# Editing an antibody against a gene transfer agent protein

The starting design is an antibody Fv, a heavy and a light variable domain, set against a patch of helices, strands and loops on a gene transfer agent family protein from Paracoccaceae. Every structure and outcome here is a computed prediction, with no experimental check.

The target, possibly one domain of the protein: MVNAYRGEVAIDVNGETQVMRLTLGALASLEARLESGSLVALVSRFEEGSFRAADLAVLISAGLGMEEDEVLRAEFGGGPMAAARAAAQLLKVTFALPEAEESQ

The starting design: VH: QVQLQQSGAELVRPGTSVKISCKASGYNFTSNLIGWVKQRPGHGLEWIGDILPQNGQTNYNEKFKGKATLTADTSSSTAYMQLSSLTSEDSAVYFCATRLRNSAYWGQGTTLTVSS VL: DIQMTQSSSSFSVSLGDRTTITCKASEDINNRLAWFQQKPGNAPRLLISGASNLQTGVPSRFSGSGSGKDYTLSITSLQTEDVATYYCQQSKTLQRTFGGGTKLEIK

Predicted starting complex, target first:
Amino acid sequence: MVNAYRGEVAIDVNGETQVMRLTLGALASLEARLESGSLVALVSRFEEGSFRAADLAVLISAGLGMEEDEVLRAEFGGGPMAAARAAAQLLKVTFALPEAEESQ
Amino acid sequence: QVQLQQSGAELVRPGTSVKISCKASGYNFTSNLIGWVKQRPGHGLEWIGDILPQNGQTNYNEKFKGKATLTADTSSSTAYMQLSSLTSEDSAVYFCATRLRNSAYWGQGTTLTVSS
Amino acid sequence: DIQMTQSSSSFSVSLGDRTTITCKASEDINNRLAWFQQKPGNAPRLLISGASNLQTGVPSRFSGSGSGKDYTLSITSLQTEDVATYYCQQSKTLQRTFGGGTKLEIK
């Protein structure tokens, strides 16, 4: 069971449902490894409805605690698009604003 | 509890083959890569390759292509490494390992001695 | 293959001291670097991945830093259980390679 309040996102990897989450340490490591730009730039591309395939492997690697080459060789349930949607959701829940019910 | 239990020490002659086993428990063996590492005294660590048990796909260090063959048996949750055409250079401790989330788990090591 | 160089093969340190171990790659590995600890008779233990990502159960006195070709493992306040050999490993390429190792000893 995943908990979005903890920034958790489910992803099927090699026939097993696993949980992704970005800790502060994982976020720092992720930014250092991005080839396509900074973490801020990555988040901006997500908000615009796009992000690069090269950045997906780094993001999923950070979310799972899994080596990037292992991510690149993994079989994802629902295929590469399902993996991309899970990665996008991971960014969304990690950087999402608090529920607007109290501000609206 | 995650465990990787390797087969015992081997003493073999040059030119023969040996098969080292790594039995996994406490996690989903089928869905996770298992890797192999060689350690010779005074020579540090060398990565040999890995295998995904689910589909048998392997990735080998170029130095070990033709030397090592990695297989996995999902019904027994056991990974295997066969080393062929053994020479004294193959005398080493061999480890299997897996990585699960932000942790790594290793077998206890298997000592191989190739004696002329 | 990417060569990983640990310039010191061994050195002695005092308990409680801060210690650093360096690792240099032959080309830019973009923070795809891991640090392992190994004690005699034992398997290696993963300490750090992604150059700076501390692994579960590893004491916070360990830290990793660096970028490009140059990487450092730091141990603050050295403890007796930290006496070991430390290896770096790059995973930028499928041809993963280890450094030669650095052995820490107590004075």
């Amino acid at each position: 069971m995943v908990n979005a309040y903890r920034g958790e996102v489910a992803i099927d990897v090699n026939g097993e449902t696993q949980v992704m989450r970005l800790t502060l340490g994982a976020l720092a490591s992720l930014e250092a490894r991005l080839e396509s730009g900074s973490l801020v730039a990555l988040v901006s591309r997500f908000e615009e409805g796009s992000f690069r395939a090269a950045d997906l492997a780094v993001l999923i690697s950070a979310g799972l605690g899994m080596e990037e080459d292992e991510v690149l060789r993994a079989e994802f349930g629902g295929g590469p698009m399902a993996a991309a949607r899970a990665a996008a959701q991971l960014l969304k829940v990690t950087f999402a604003l608090p529920e607007a019910e109290e501000s609206q | 509890q995650v465990q990787l239990q390797q087969s015992g020490a081997e003493l073999v002659r040059p030119g023969t083959s040996v098969k080292i086993s790594c039995k996994a428990s406490g996690y989903n063996f089928t869905s996770n890569l298992i890797g192999w590492v060689k350690q010779r005294p005074g020579h540090g660590l060398e990565w040999i390759g890995d295998i995904l048990p689910q589909n048998g796909q392997t990735n080998y260090n170029e130095k070990f292509k033709g030397k090592a063959t990695l297989t996995a048996d999902t019904s027994s949750s056991t990974a295997y490494m066969q080393l062929s055409s053994l020479t004294s250079e193959d005398s080493a401790v061999y480890f299997c390992a897996t990585r699960l989330r932000n942790s790594a788990y290793w077998g206890q090591g298997t000592t191989l001695t190739v004696s002329s | 293959d990417i060569q990983m160089t640990q310039s010191s093969s061994s050195f002695s340190v005092s308990l409680g001291d801060r210690t650093t171990i360096t690792c240099k790659a032959s080309e830019d590995i973009n923070n795809r670097l891991a640090w392992f600890q190994q004690k005699p008779g034992n398997a290696p233990r993963l300490l750090i991945s992604g150059a700076s990502n501390l692994q579960t159960g590893v004491p916070s006195r360990f830290s990793g830093s660096g970028s490009g070709k140059d990487y450092t493992l730091s141990i603050t306040s050295l403890q007796t259980e930290d006496v070991a050999t430390y290896y770096c490993q790059q995973s930028k390429t499928l041809q993963r390679t280890f450094g030669g190792g650095t052995k820490l000893e107590i004075k």

Numbering runs sequentially along each chain, without an antibody numbering scheme.

Charge pairing runs through the modelled interface. Heavy Arg99, light Arg32 and light Arg96 form salt bridges with target Glu67, Glu68 and Asp69, respectively, while heavy Asp50 pairs with target Arg73. Nearby, heavy Ser31, Leu52 and Gln54 gather around target Asn14. Each mutant is built on, and compared with, the best design so far, called the template.

## 1. Is heavy S31I/R99G likely to make the binder stickier?

No, it is likely far less sticky, and no reliable pose emerges. In the template, heavy Ser31 in CDR-H1 hydrogen-bonds to target Asn14. Heavy Arg99 in CDR-H3 pairs with target Glu67 and bonds to the Gly65 backbone. Isoleucine lacks the hydroxyl and glycine has no side chain, so either edit could be responsible.

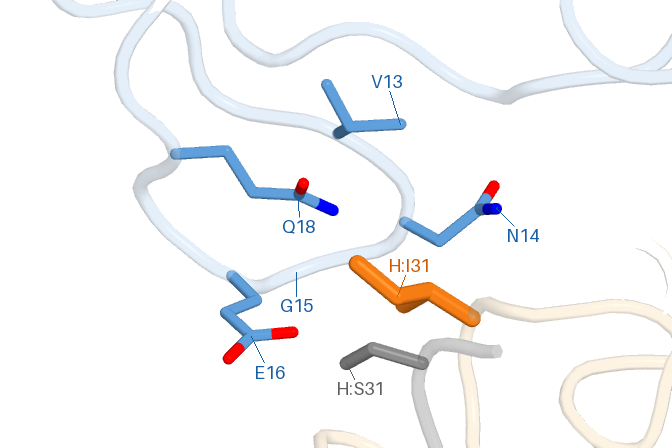
Heavy S31I overlaid on the template's pose near target Asn14 and Glu16, with the old side chain gray, the new one orange and target residues blue. Dashes in these pictures mark polar contacts in a single prediction; the text counts only contacts that most of the models share.

## 2. Would skipping heavy L52I/N55Y with light L94H mean missing a better binder?

No, predicted binding declines steeply, and the placement becomes uncertain. In the template's CDR-H2, Leu52 rests against target Asn14 and Asn55 hydrogen-bonds to target Glu75. Light Leu94 in CDR-L3 lies against target Asp69. Altered branching and added rings may spoil these fits, but the edits cannot be judged separately.

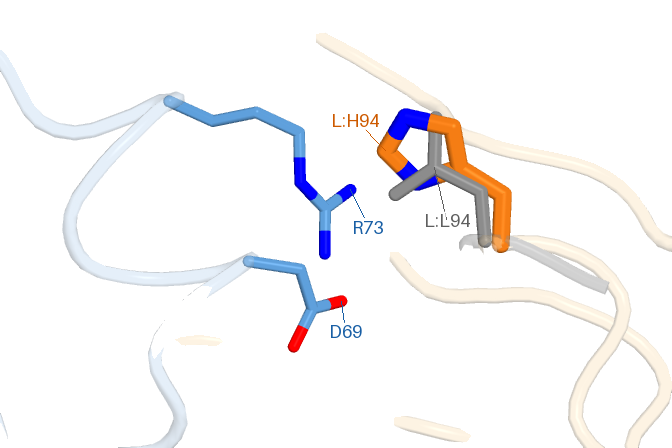
Light L94H overlaid on the template's pose, with target Asp69 and Arg73.

## 3. Would ordering heavy S31P with light R96Q give me a better binder?

No, the prediction is a much worse binder, with no settled pose. Proline removes heavy Ser31's hydroxyl and backbone NH beside target Asn14. Glutamine gives up light Arg96's salt bridge to target Asp69. It also removes a positive charge close to target Arg73, but any relief from repulsion is apparently not enough.

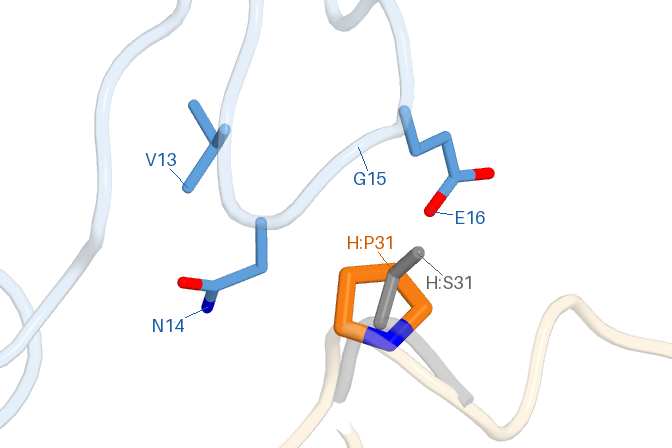
Heavy S31P overlaid on the template's pose, near target Asn14 and Glu16.

## 4. Is heavy L33M/R101E with light S49G an improvement over the template?

No, it is a large predicted step backward, without a dependable pose. In the template, heavy Leu33 sits against target Glu70, heavy Arg101 bonds to the target's Val19 backbone, and light Ser49, in the framework, grazes target Glu67. Reversing a charge near such an acidic surface is a plausible culprit, though the other edits may contribute.

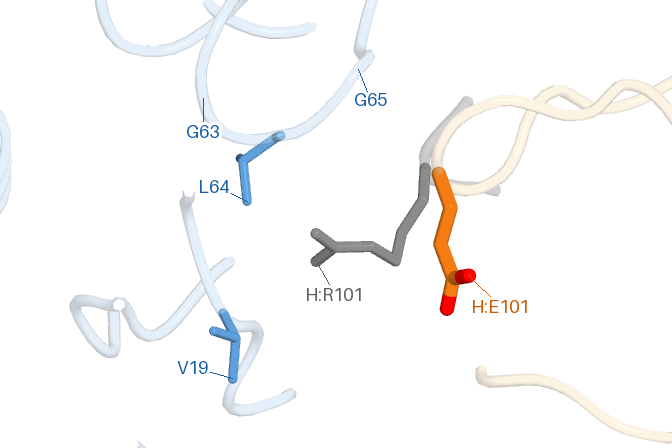
Heavy R101E overlaid on the template's pose, with target Val19, Leu64 and Gly65.

## 5. Would heavy R99Q with light S49R make a stronger or weaker binder?

Much weaker, by prediction, and the complex has no convincing arrangement. Glutamine cannot keep heavy Arg99's salt bridge with target Glu67. A new arginine at light 49, where serine only brushes that glutamate, does not rescue the mutant. Both replacements of Arg99 fare badly, suggesting that it matters, although neither comes alone.

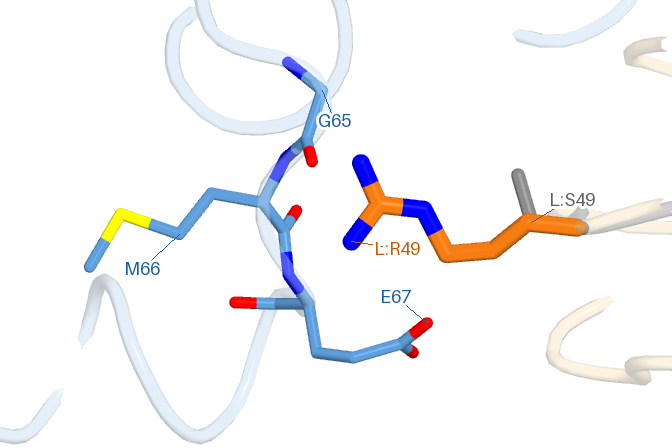
Light S49R overlaid on the template's pose, with target Gly65, Met66 and Glu67.

## 6. Does heavy L33W with light R32K compromise binding?

Yes, predicted binding is badly compromised, and no trustworthy pose is found. Tryptophan is much bulkier than the heavy Leu33 that meets target Glu70. In CDR-L1, light Arg32 both pairs with target Glu68 and bonds to the Arg33 backbone. Lysine keeps the charge but lacks arginine's broad hydrogen-bonding head. Either change might upset the fit.

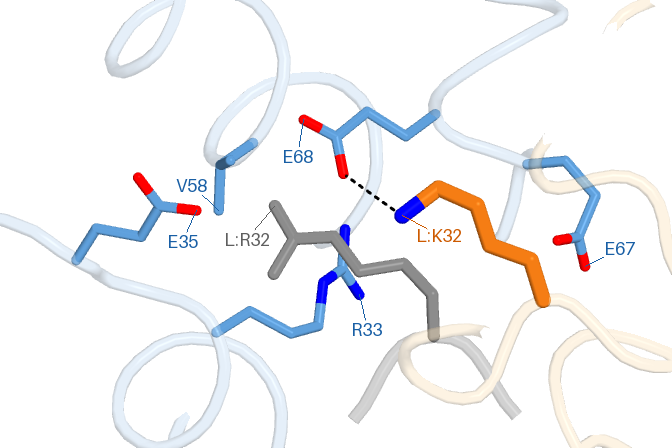
Light R32K, with target Arg33, Glu35, Glu67 and Glu68.

## 7. Is heavy S31T/D50W with light S52T likely to make the binder stickier?

No, likely far less sticky, with the pose unresolved. The threonines preserve hydroxyls at heavy 31, beside target Asn14, and at light 52, where serine skims target Ser29. The drastic edit is D50W, which trades the salt bridge to target Arg73 for a large neutral ring. That makes it the leading suspect, though an unproven one.

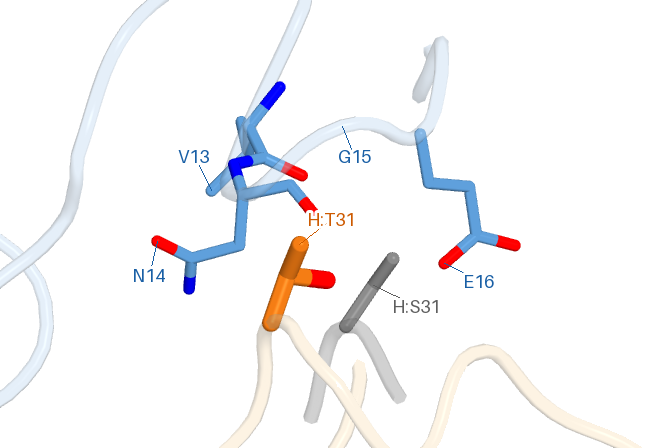
Heavy S31T overlaid on the template's pose, near target Asn14 and Glu16.

## 8. Would skipping heavy R101K with light N31K mean missing a better binder?

No, it is predicted to bind about the same, so the template stays. Heavy Lys101 loses arginine's bond to the target's Val19 backbone and makes only glancing contact around Gln18, Val19, Leu64 and Gly65. Light Lys31 keeps asparagine's contact with target Ala32 but loses Arg33. The lost contacts seem dispensable, at least in this combination.

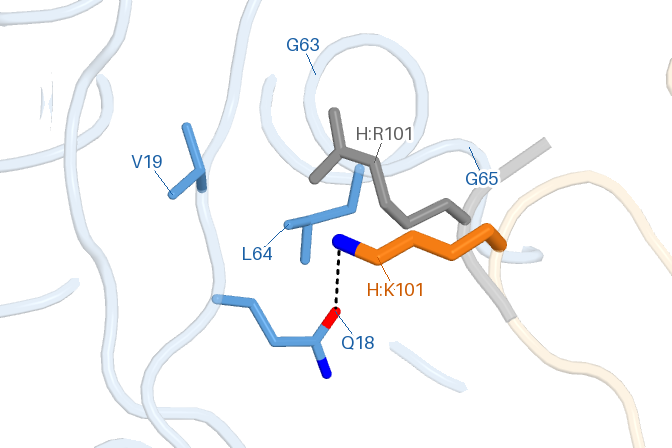
Heavy R101K, with target Gln18, Val19, Leu64 and Gly65.

## 9. Would ordering heavy D50Q give me a better binder?

No, a far worse one is predicted, with no reliable placement. This time the edit stands alone. Glutamine is polar, but longer than aspartate and uncharged, so it cannot form the salt bridge to target Arg73. Together with the D50W mutant, this suggests that the short acidic side chain in CDR-H2 anchors the interface.

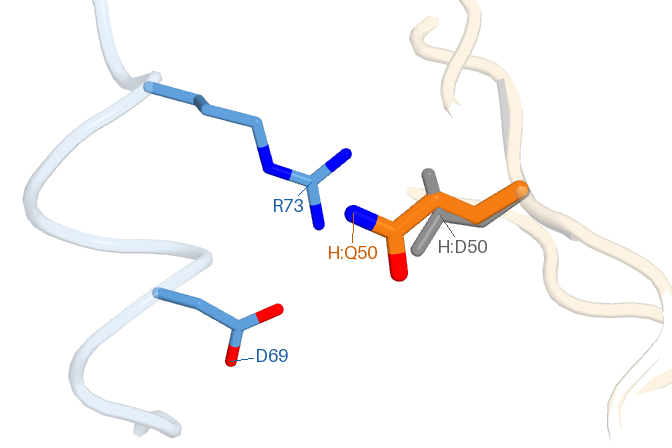
Heavy D50Q overlaid on the template's pose, with target Asp69 and Arg73.

## 10. Is heavy N102W an improvement over the template?

Yes, it is a predicted improvement, and it becomes the template. Asn102 in CDR-H3 hardly reaches target Gly65, whereas tryptophan lies against both Leu64 and Gly65. Glycine leaves the backbone exposed and leucine offers a nonpolar neighbor, a good setting for a flat ring. The gain probably comes from covering that underused surface.

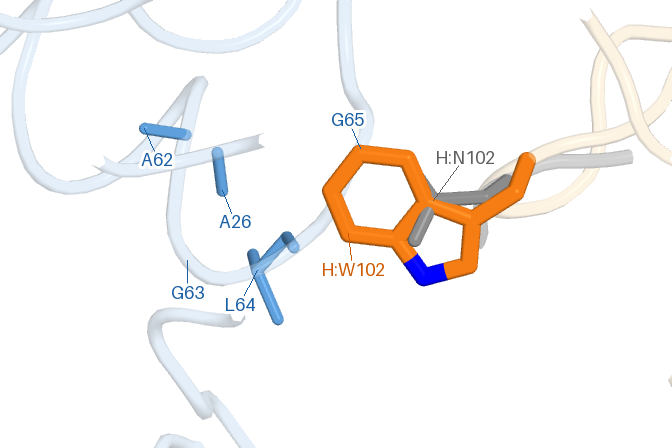
Heavy N102W, with target Ala62, Leu64 and Gly65.

## 11. Would heavy L33W/R101K make a stronger or weaker binder?

Weaker in the prediction, so neither edit is kept. Heavy Trp33 leans on target Arg73 in place of leucine's Glu70, and heavy Lys101 exchanges the Val19 backbone bond for faint contacts.

The pose also shifts. Heavy Ser31 gains a bond to target Glu16, and heavy Trp102 gains a Gly65 backbone bond and contact with Met66. But Ser31 loses its bond to the target's Asn14 backbone, light Ser91 its bond to Glu67, and light Arg32 its packing against Arg33. Since R101K was tolerated in mutant 8, the bulk of Trp33 is the likelier cause.

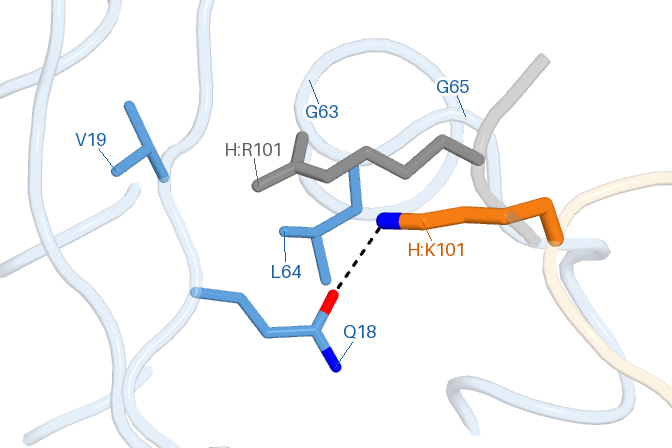
Heavy R101K, with target Gln18, Val19, Leu64 and Gly65.

## 12. Does heavy N32H with light N53Y compromise binding?

It doesn't; predicted binding strengthens, and both edits join the template. In CDR-H1, Asn32 only brushes target Glu16 and Gln18, while histidine hydrogen-bonds to Glu16. In CDR-L2, tyrosine gives up Asn53's hydrogen bond to target Ser29 and instead lies across Gly25, Ala26 and Ser29. These small helical residues leave room for a ring. Either edit, or both, could supply the gain.

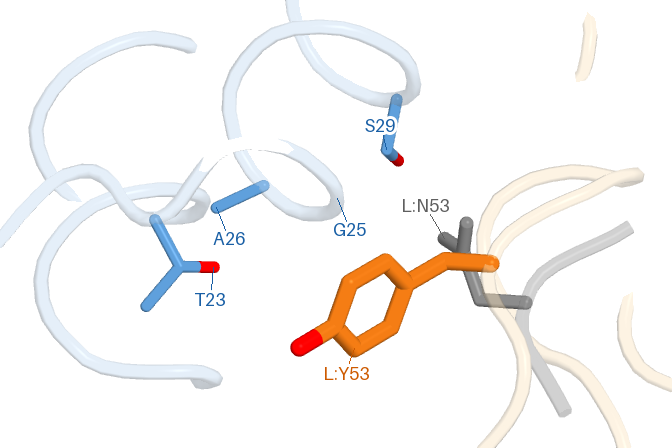
Light N53Y, with target Thr23, Gly25, Ala26 and Ser29.

## 13. Is heavy Q57N likely to make the binder stickier?

No, binding is likely unchanged, and the template stays. Neither glutamine nor the shorter asparagine at this CDR-H2 position keeps steady contact with the target, so there is apparently little to gain or lose.

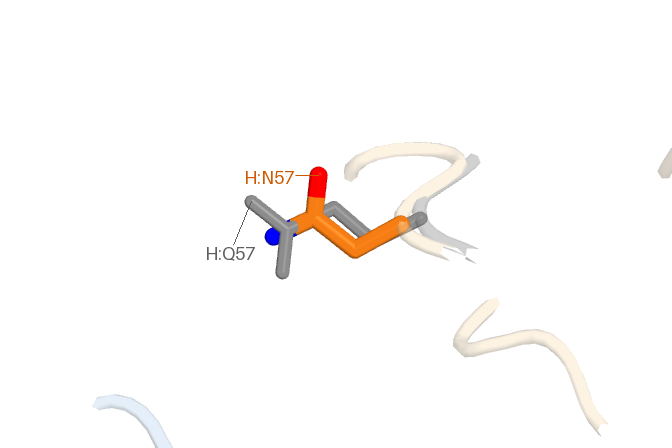
Heavy Q57N, with no target residue near enough to draw.

## 14. Would skipping heavy Q54Y/Q57N with light S91T mean missing a better binder?

Yes, it is predicted to bind better, and all its edits enter the template. Heavy Gln54 hydrogen-bonds to target Glu75 and the Gly15 backbone; tyrosine trades those bonds for packing across Asn14, Gly15 and Glu75. In CDR-L3, light Thr91 keeps serine's bond to target Glu67 and adds packing, plausibly through its extra methyl.

Elsewhere, heavy Asn55 settles against target Glu75, while heavy Arg99 loses packing on Glu67 but keeps the salt bridge. Heavy Asn57 still makes no steady contact and was neutral alone, so the benefit probably lies with Tyr54, Thr91 or both.

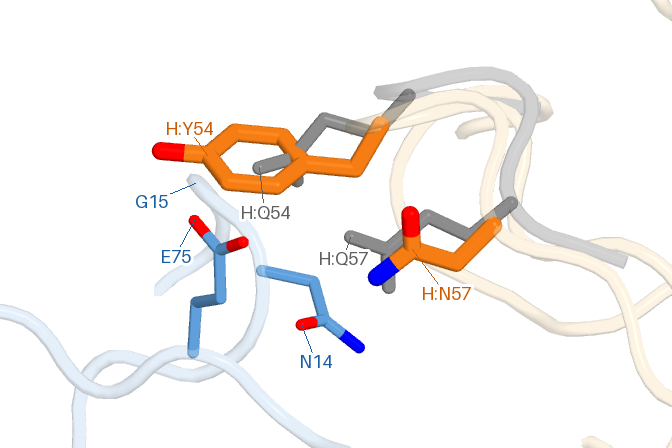
Heavy Q54Y and Q57N, with target Asn14, Gly15 and Glu75.

## 15. Would ordering heavy W102Y give me a better binder?

No, an equivalent binder is predicted, so tryptophan stays. In this template it covers target Ala62, Leu64 and Gly65. Tyrosine keeps the Gly65 contact and hydrogen-bonds to the Ala62 backbone, perhaps offsetting the lost packing. Either ring seems to suit this spot.

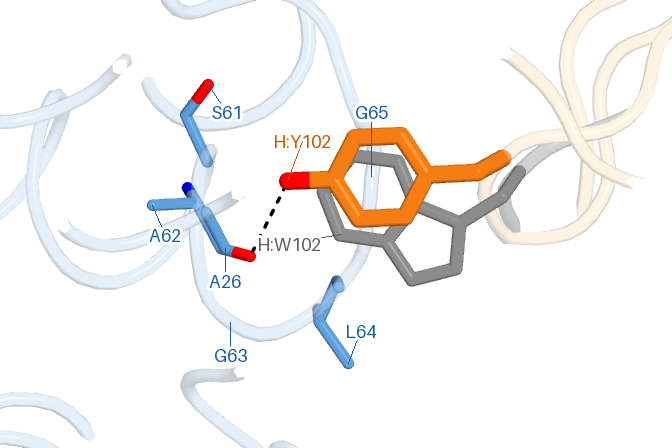
Heavy W102Y, with target Ala62, Leu64 and Gly65.

## What this target wants

The best design is mutant 14, carrying heavy N32H/Q54Y/Q57N/N102W and light N53Y/S91T. It is predicted to bind far better than the start, with a confidently modelled interface.

Its sequence: VH: QVQLQQSGAELVRPGTSVKISCKASGYNFTSHLIGWVKQRPGHGLEWIGDILPYNGNTNYNEKFKGKATLTADTSSSTAYMQLSSLTSEDSAVYFCATRLRWSAYWGQGTTLTVSS VL: DIQMTQSSSSFSVSLGDRTTITCKASEDINNRLAWFQQKPGNAPRLLISGASYLQTGVPSRFSGSGSGKDYTLSITSLQTEDVATYYCQQTKTLQRTFGGGTKLEIK

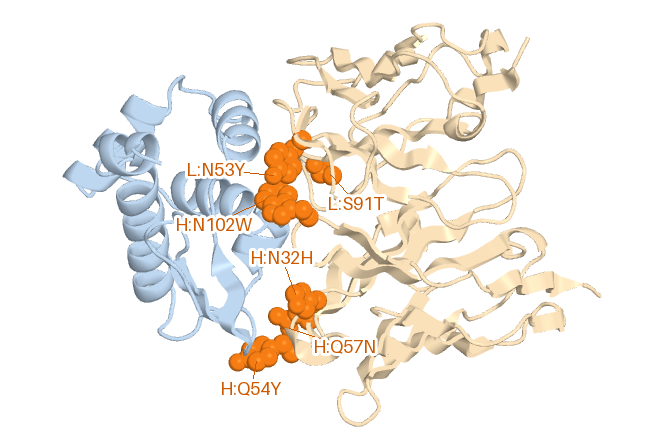
The final complex, with the target pale blue, the binder pale orange and side chains that differ from the start as orange spheres.

The predictions favor keeping the charged core. Heavy Asp50 opposite target Arg73 has the clearest support. Heavy Arg99, light Arg32 and light Arg96, facing target Glu67, Glu68 and Asp69, also look worth preserving, as does heavy Ser31 at target Asn14, though each was changed only alongside other edits.

Around that core, they favor aromatic rings over small residues and exposed backbone: tryptophan or tyrosine at heavy 102 by target Gly65, tyrosine at light 53 over target Gly25 and Ala26, and tyrosine at heavy 54 by target Gly15. Heavy His32 and light Thr91 provide hydrogen bonds to target Glu16 and Glu67. Of these gains, only the one at heavy 102 is isolated.

Above all, the predictions argue against neutralizing heavy Asp50. More tentatively, they discourage disturbing the other salt bridges, enlarging heavy Leu33 or placing an acid at heavy 101.